# Recognizing a strand surface on a Pontibacter DUF4625 protein

A site built largely from β-strands asks a binder to match aromatic, aliphatic and hydroxyl-bearing side chains lying side by side. The DUF4625 domain-containing protein from Pontibacter posed this problem for a nanobody (VHH): how to cover nonpolar surface without stranding the polar groups within it.

Target sequence: MNAMKQINRLLLVLFSLSFFACDDDDDDVVVDATPPTVLISSPAAGATFTRSDVIELRAEVRDNVGLAEVRVYITDPNITVRQLSKEGINDFLNDDREKDLDLEITLDATAPTGPYVMTVEAIDEQGNAASHYVSVFVTE

Starting nanobody: QLQLVESGGGLVQAGGSLRLSCTASGSVPAQGWFRQGPGKEREFVAYIDSDESLPYYADSVKGRFTISRDNAKNTLYLQMNSLKSEDTAVYYCAALNFSNPIKYVWGKGTRVTVSS

Predicted starting complex, target first:
């Protein structure tokens, strides 16, 4: 059992800049920024669905500083990658540090059979990114 | 840059077998096999989840084809047994690259011709 694939190849290069003319201490760019965490809890990897089924996508997104954007992608067996547009995806909680996704994805009656990959990507306020994905299958 | 190179195609009589290979040059492993027959659209053949190692097959090849992966060689395989003339196609491997934007990367393809 390997529950975690580490997709953490983020090289963050931070440069300290001194600002002498400003009384704004928040301009310091020296930050040891932790990327967000993304964890999909539903659907289960390898789950099987049929056409017209509803896939329930649940995920937890967390960041210690603040989230700027969460994106959800669906890749179908014809290799089309589509970004899901749903109201409220970027309505964050706890000073923009949290998002819980609970989305329903209805498979079309003519949905192609084969693998579907669902991807959740998160980007924090400093540009660090992380993602998590799950593969499921649609049968006839 | 991520590149996928297929090999192992050729001419084979119906009922025969071939093994296709797909070697990835980058850190993203190939995950699936697709094919395009003469005058047809590209179609899914077989998929293996990189994290779970769970294979999945199109109904037309189930029981005849076996997908596998050797992670040490970064190579995806397709063992094709009991080949039929309708299996004649150019076979492609593919990897889902989670770059920004997310996209598939395709190999150049390897031709399989099944004669009766």
């Amino acid at each position: 059992m390997n529950a975690m694939k580490q997709i953490n190849r983020l090289l963050l290069v931070l440069f300290s800049l001194s600002f002498f003319a400003c009384d704004d201490d928040d301009d310091d760019v020296v930050v040891d920024a932790t990327p967000p965490t993304v964890l999909i809890s539903s659907p289960a990897a390898g789950a099987t669905f049929t056409r017209s089924d509803v896939i329930e996508l649940r995920a937890e997104v967390r960041d210690n500083v603040g989230l700027a954007e969460v994106r959800v992608y669906i890749t179908d067996p014809n290799i089309t990658v589509r970004q899901l547009s749903k109201e409220g995806i970027n309505d964050f909680l706890n000073d923009d540090r949290e998002k819980d996704l609970d989305l329903e994805i209805t498979l079309d009656a003519t949905a192609p059979t084969g693998p579907y990959v669902m991807t959740v990507e998160a980007i924090d306020e400093q540009g660090n990114a992380a993602s998590h994905y799950v593969s499921v299958f649609v049968t006839e | 840059q991520l590149q996928l190179v297929e090999s192992g195609g050729g001419l084979v009589q119906a009922g025969g077998s071939l093994r296709l290979s797909c070697t990835a040059s980058g850190s993203v492993p190939a995950q699936g096999w697709f094919r395009q027959g003469p005058g047809k659209e590209r179609e899914f053949v077989a998929y293996i989840d990189s994290d779970e190692s769970l294979p999945y097959y199109a109904d037309s090849v189930k029981g005849r084809f076996t997908i596998s992966r050797d992670n040490a060689k970064n190579t995806l395989y397709l063992q094709m047994n009991s080949l039929k003339s309708e299996d004649t196609a150019v076979y492609y491997c593919a990897a889902l690259n989670f770059s920004n934007p997310i996209k598939y990367v395709w190999g150049k393809g390897t031709r399989v011709t099944v004669s009766s």

All structures and binding outcomes here were computed, and none rests on a measured affinity. Numbering runs sequentially along each chain, without an antibody scheme. Each candidate carried nanobody swaps made on the parent sequence, the best design up to that point.

## Y56L and Y104L

With Y56L and Y104L, the nanobody was predicted to bind far more weakly. Its Y56 had rested against target F137, and its Y104 against target T75 and I79. The candidate could not be placed reliably, so lost aromatic packing was only a plausible cause.

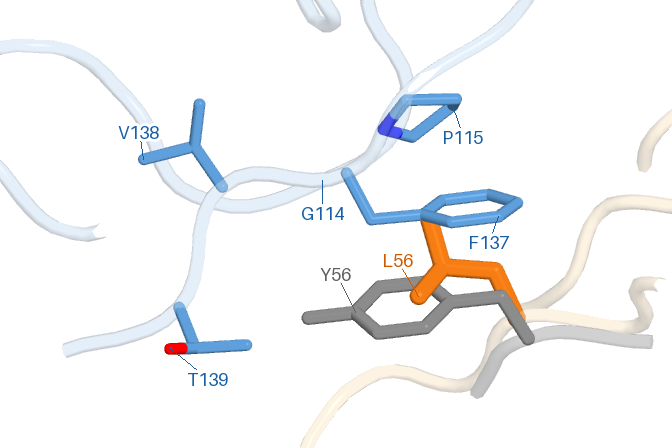
Y56L overlaid on the parent's pose near target P115 and F137, with the old side chain gray, the new one orange and target residues blue. Here and below, any dashes link polar atoms that lie close in one sampled model; only those that persist from model to model count as bonds in the text.

## S50V and F98L

The S50V and F98L candidate came out ahead in the prediction and became the parent sequence. Binder position 50 still only grazed target Y133, while L98 kept Y133 but lost target T119. Binder D49 and D51 gained hydrogen bonds to Y133, suggesting an indirect benefit from one or both swaps.

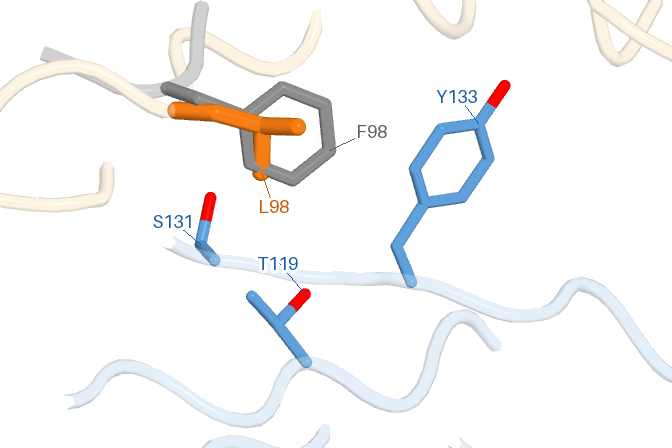
F98L beside target T119, S131 and Y133.

## P29L and L96F

Together, P29L and L96F gave tighter predicted binding, and both were kept. Binder residue 29 retained its packing and backbone hydrogen bond with target Y133. Residue 96 exchanged packing on target V117 for a glancing contact with Y133. These contacts did not explain the gain.

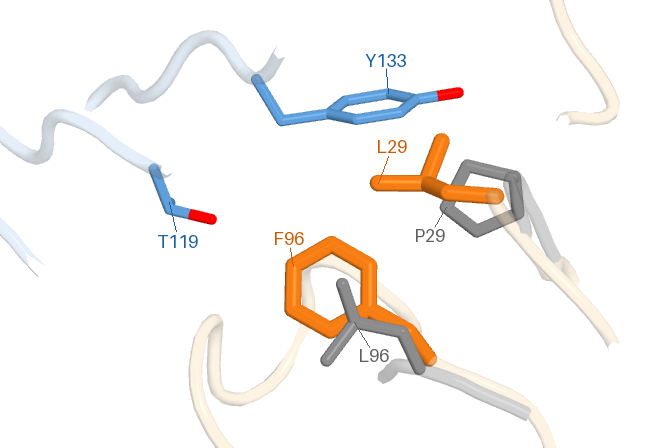
L96F and P29L near target T119 and Y133, with the old binder overlaid on the new pose.

## P101G and Y104W

P101G with Y104W came out ahead in the prediction and was carried forward. Binder G101 only brushed target E121, W104 covered target T75 and I79 as tyrosine had, and L98 gained target S131. The broader indole or a more flexible loop may have helped.

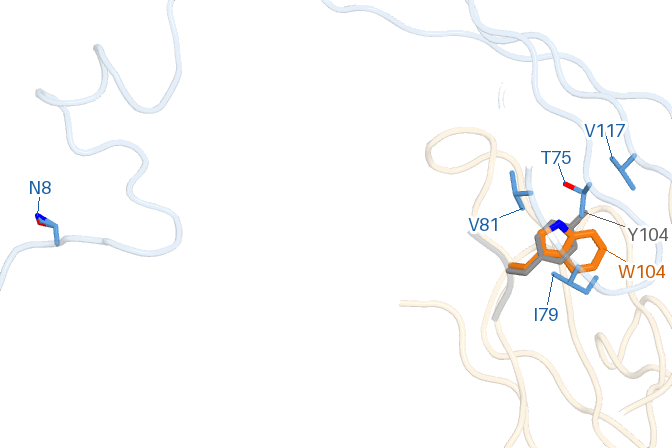
Y104W beside target T75, I79 and V81.

## D49Y and G101Q

The prediction put D49Y with G101Q far behind. Binder D49 had hydrogen-bonded to target Y133 and S135, whereas G101 scarcely met the target. No dependable pose emerged. Losing the aspartate's bonds was a likely cost, although this pair could not separate the swaps.

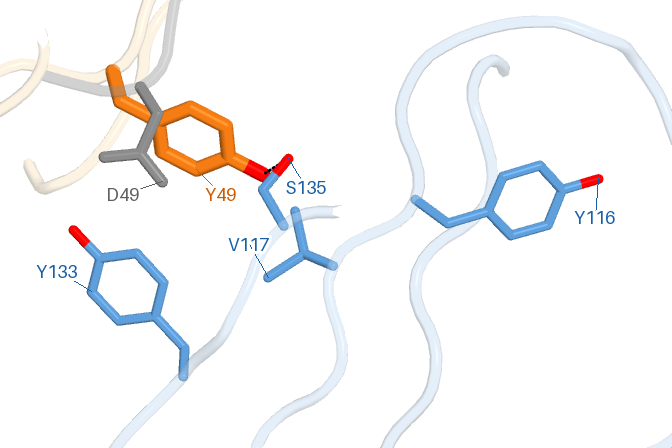
D49Y near target Y133 and S135.

## L29N

The L29N candidate was predicted to bind more tightly and replaced the parent sequence. Asparagine preserved the packing and backbone hydrogen bond with target Y133. Elsewhere, binder D51 gained packing on Y133 and L98 on target H132, while Y56 lost a hydrogen bond to the backbone of target V138. The benefit may have come from a small resettling of the interface.

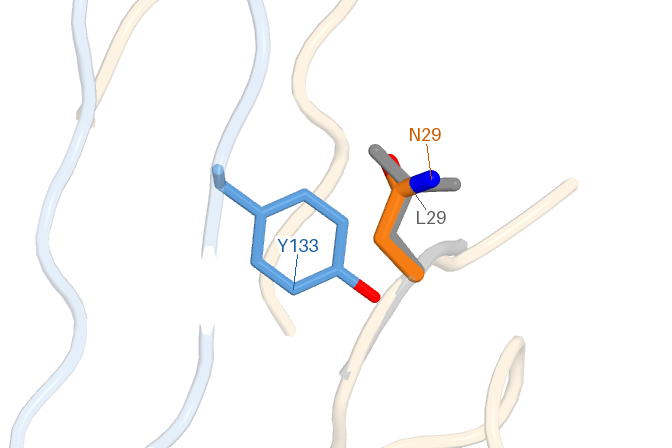
L29N beside target Y133.

## D49Y

On its own, D49Y fell far behind in the prediction, again without a reliable pose, so this swap sufficed for a large loss. A bulky ring probably could not reproduce the compact carboxylate's hydrogen bonds to target Y133 and S135.

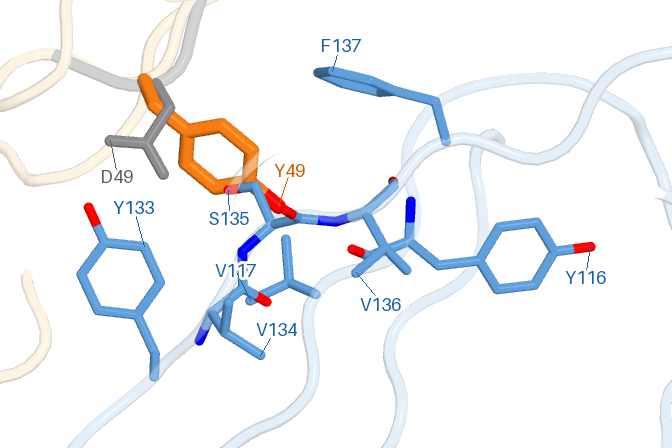
D49Y overlaid on the parent's pose near target V117, Y133 and S135.

## Y56S and F96Y

Combining Y56S and F96Y weakened predicted binding. Binder Y56 had spanned target G114, P115, F137 and T139, but serine reached only F137. Binder Y96 gained a hydrogen bond to target T119 and lost V117, while binder I102 lost T119. The new bond apparently did not repay the lost packing.

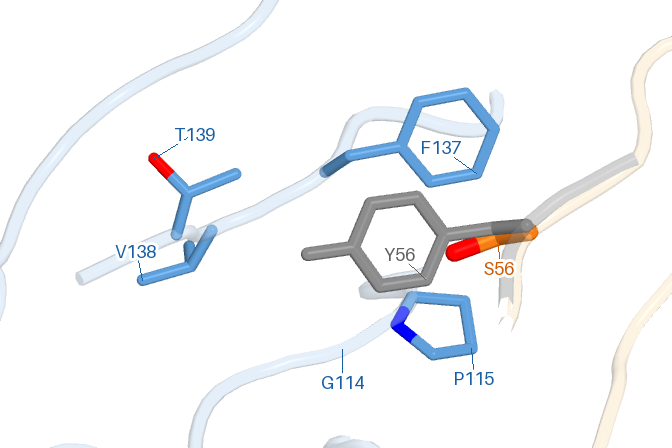
Y56S near target G114, P115, F137 and T139.

## D49T

The D49T candidate was predicted to bind much more weakly. Threonine merely skimmed target Y133 and S135, making neither of aspartate's hydrogen bonds, and binder D51 also lost its hold on Y133. Being small and polar was evidently insufficient here.

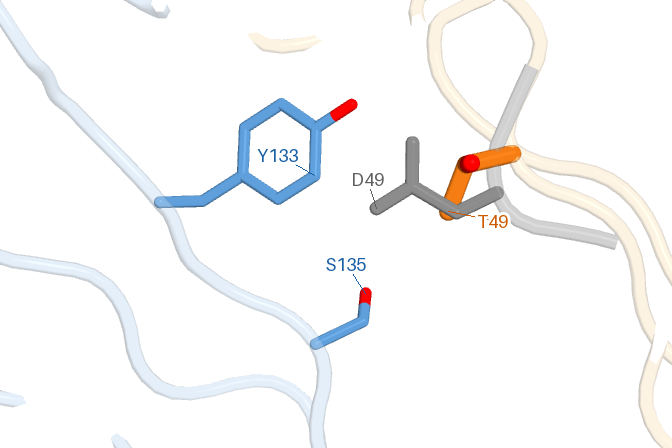
D49T beside target Y133 and S135.

## Y56T and W104Y

Y56T with W104Y came out far behind in the prediction. Binder T56 retained only target F137, and binder Y47 lost packing on target S135 and F137. Binder Y104 kept its predecessor's partners, adding target V81 and a hydrogen bond to target T75. The contacts pointed toward position 56, without isolating it.

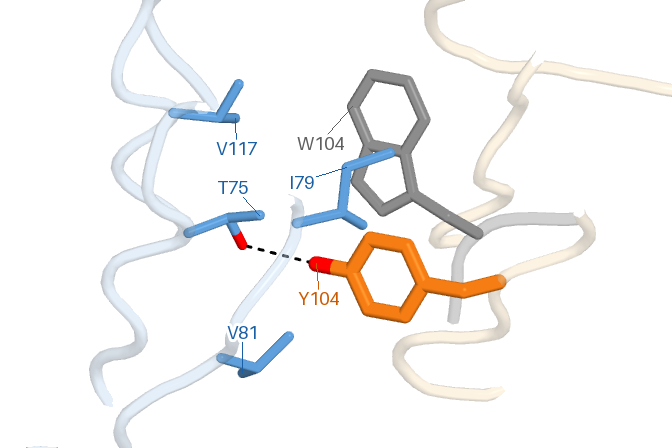
W104Y beside target T75, I79 and V81.

## N29S

Predicted binding was far weaker after N29S. Serine made the same backbone hydrogen bond as asparagine and still lay against target Y133, leaving the large loss unexplained.

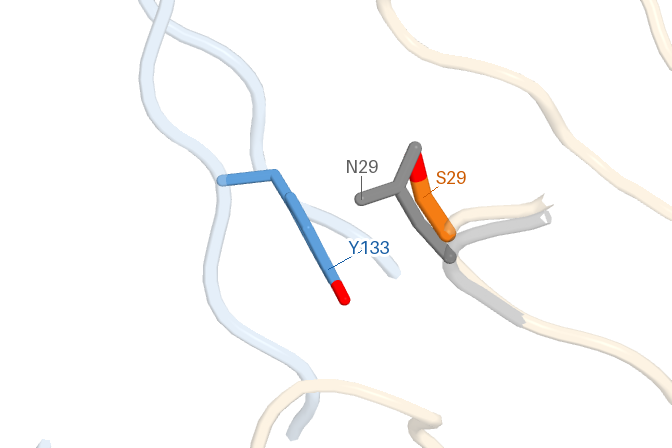
N29S next to target Y133.

## Y56L

Y56L alone left the candidate far behind in the prediction. Leucine still met target G114, P115 and F137 but no longer reached T139. Hydrophobic contact alone seemed inadequate, suggesting that tyrosine's length or flat ring mattered on this proline and phenylalanine surface.

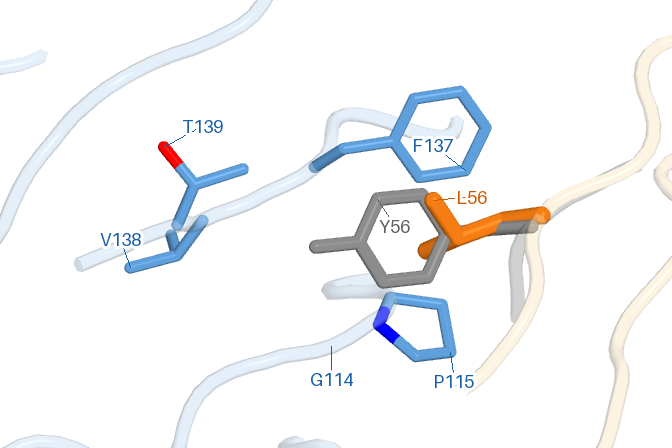
Y56L among target G114, P115, F137 and T139.

## D51F and W104Q

The nanobody bearing D51F and W104Q was predicted to bind far more weakly. Its residue 51 gave up hydrogen bonding and packing with target Y133 for contact with target R9. Its Q104 bonded to the backbone of target I79 but lost T75. Either the missing carboxylate or the missing indole could have been responsible.

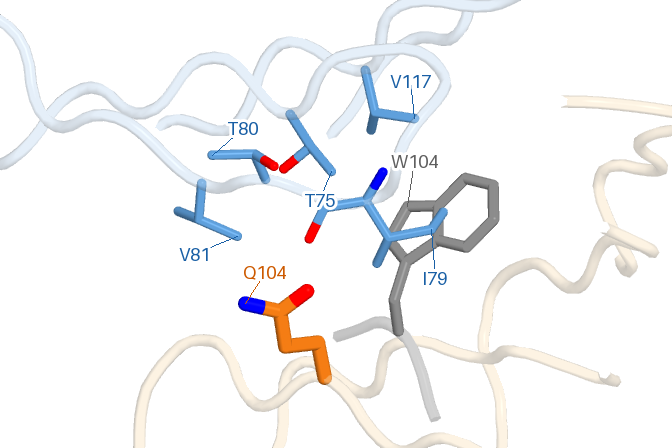
W104Q near target T75, I79 and V81.

## Y47K

Y47K trailed far behind in the prediction. Tyrosine had lain across target P115, V117, S135 and F137, whereas lysine kept only the P115 contact and a hydrogen bond to S135. Binder D49 and D51 also lost their bonds to target Y133, suggesting that the ring had supported the neighboring polar network.

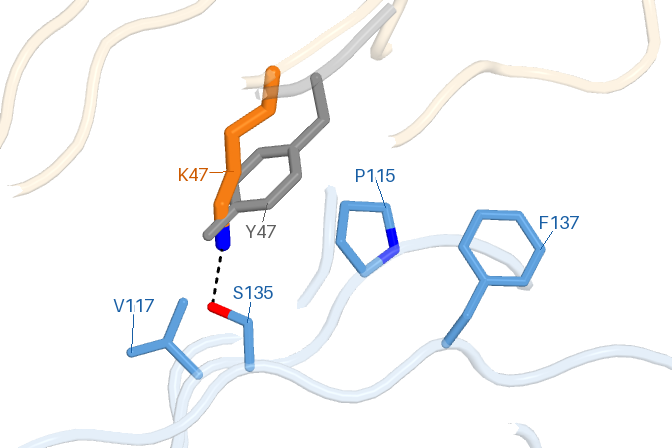
Y47K among target P115, V117, S135 and F137.

## F96Y

F96Y came out about level in the prediction, and the parent sequence was retained. Tyrosine kept target Y133 and traded packing on V117 for a hydrogen bond to T119, apparently an even exchange. This implicated Y56S in the earlier loss from Y56S with F96Y.

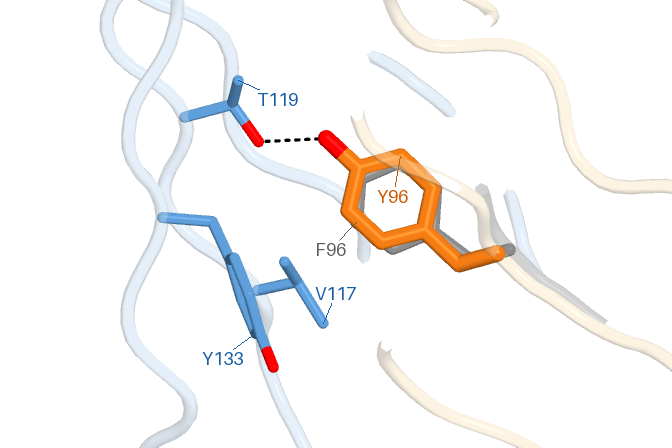
F96Y beside target V117, T119 and Y133.

## The combined swaps

The best design carried P29N (by way of leucine), S50V, L96F, F98L, P101G and Y104W. It was predicted to bind far more tightly than the start, with a confidently modelled interface.

Final nanobody: QLQLVESGGGLVQAGGSLRLSCTASGSVNAQGWFRQGPGKEREFVAYIDVDESLPYYADSVKGRFTISRDNAKNTLYLQMNSLKSEDTAVYYCAAFNLSNGIKWVWGKGTRVTVSS

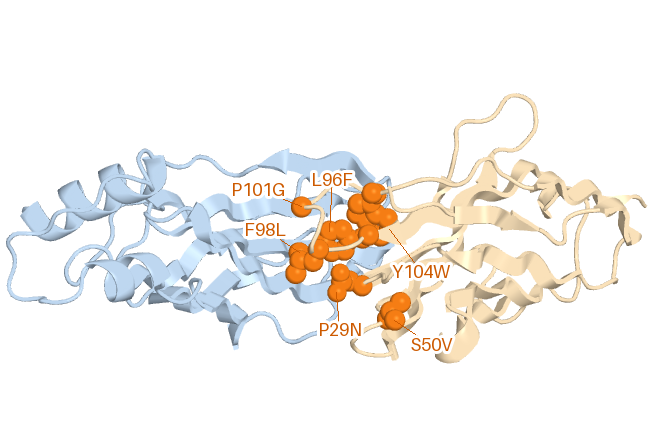
The final complex, with the target pale blue, the binder pale orange and side chains differing from the start as orange spheres.

The predictions favored a polar center flanked by aromatic packing. At the center, binder D49 hydrogen-bonded to target Y133 and S135, while D51 and the backbone of N29 also engaged Y133. Asparagine was the preferred residue tried at 29, for unclear reasons. Binder L98 and F96 packed alongside, with tyrosine tolerated at 96.

On one flank, the predictions favored tyrosines at binder positions 47 and 56, over target P115 and F137. On the other, binder F34, W104 and W106 gathered around target I79, although position 104 was never varied alone. The swaps to avoid were those that replaced the carboxylate at 49, put serine at 29, or removed the rings at 47 or 56.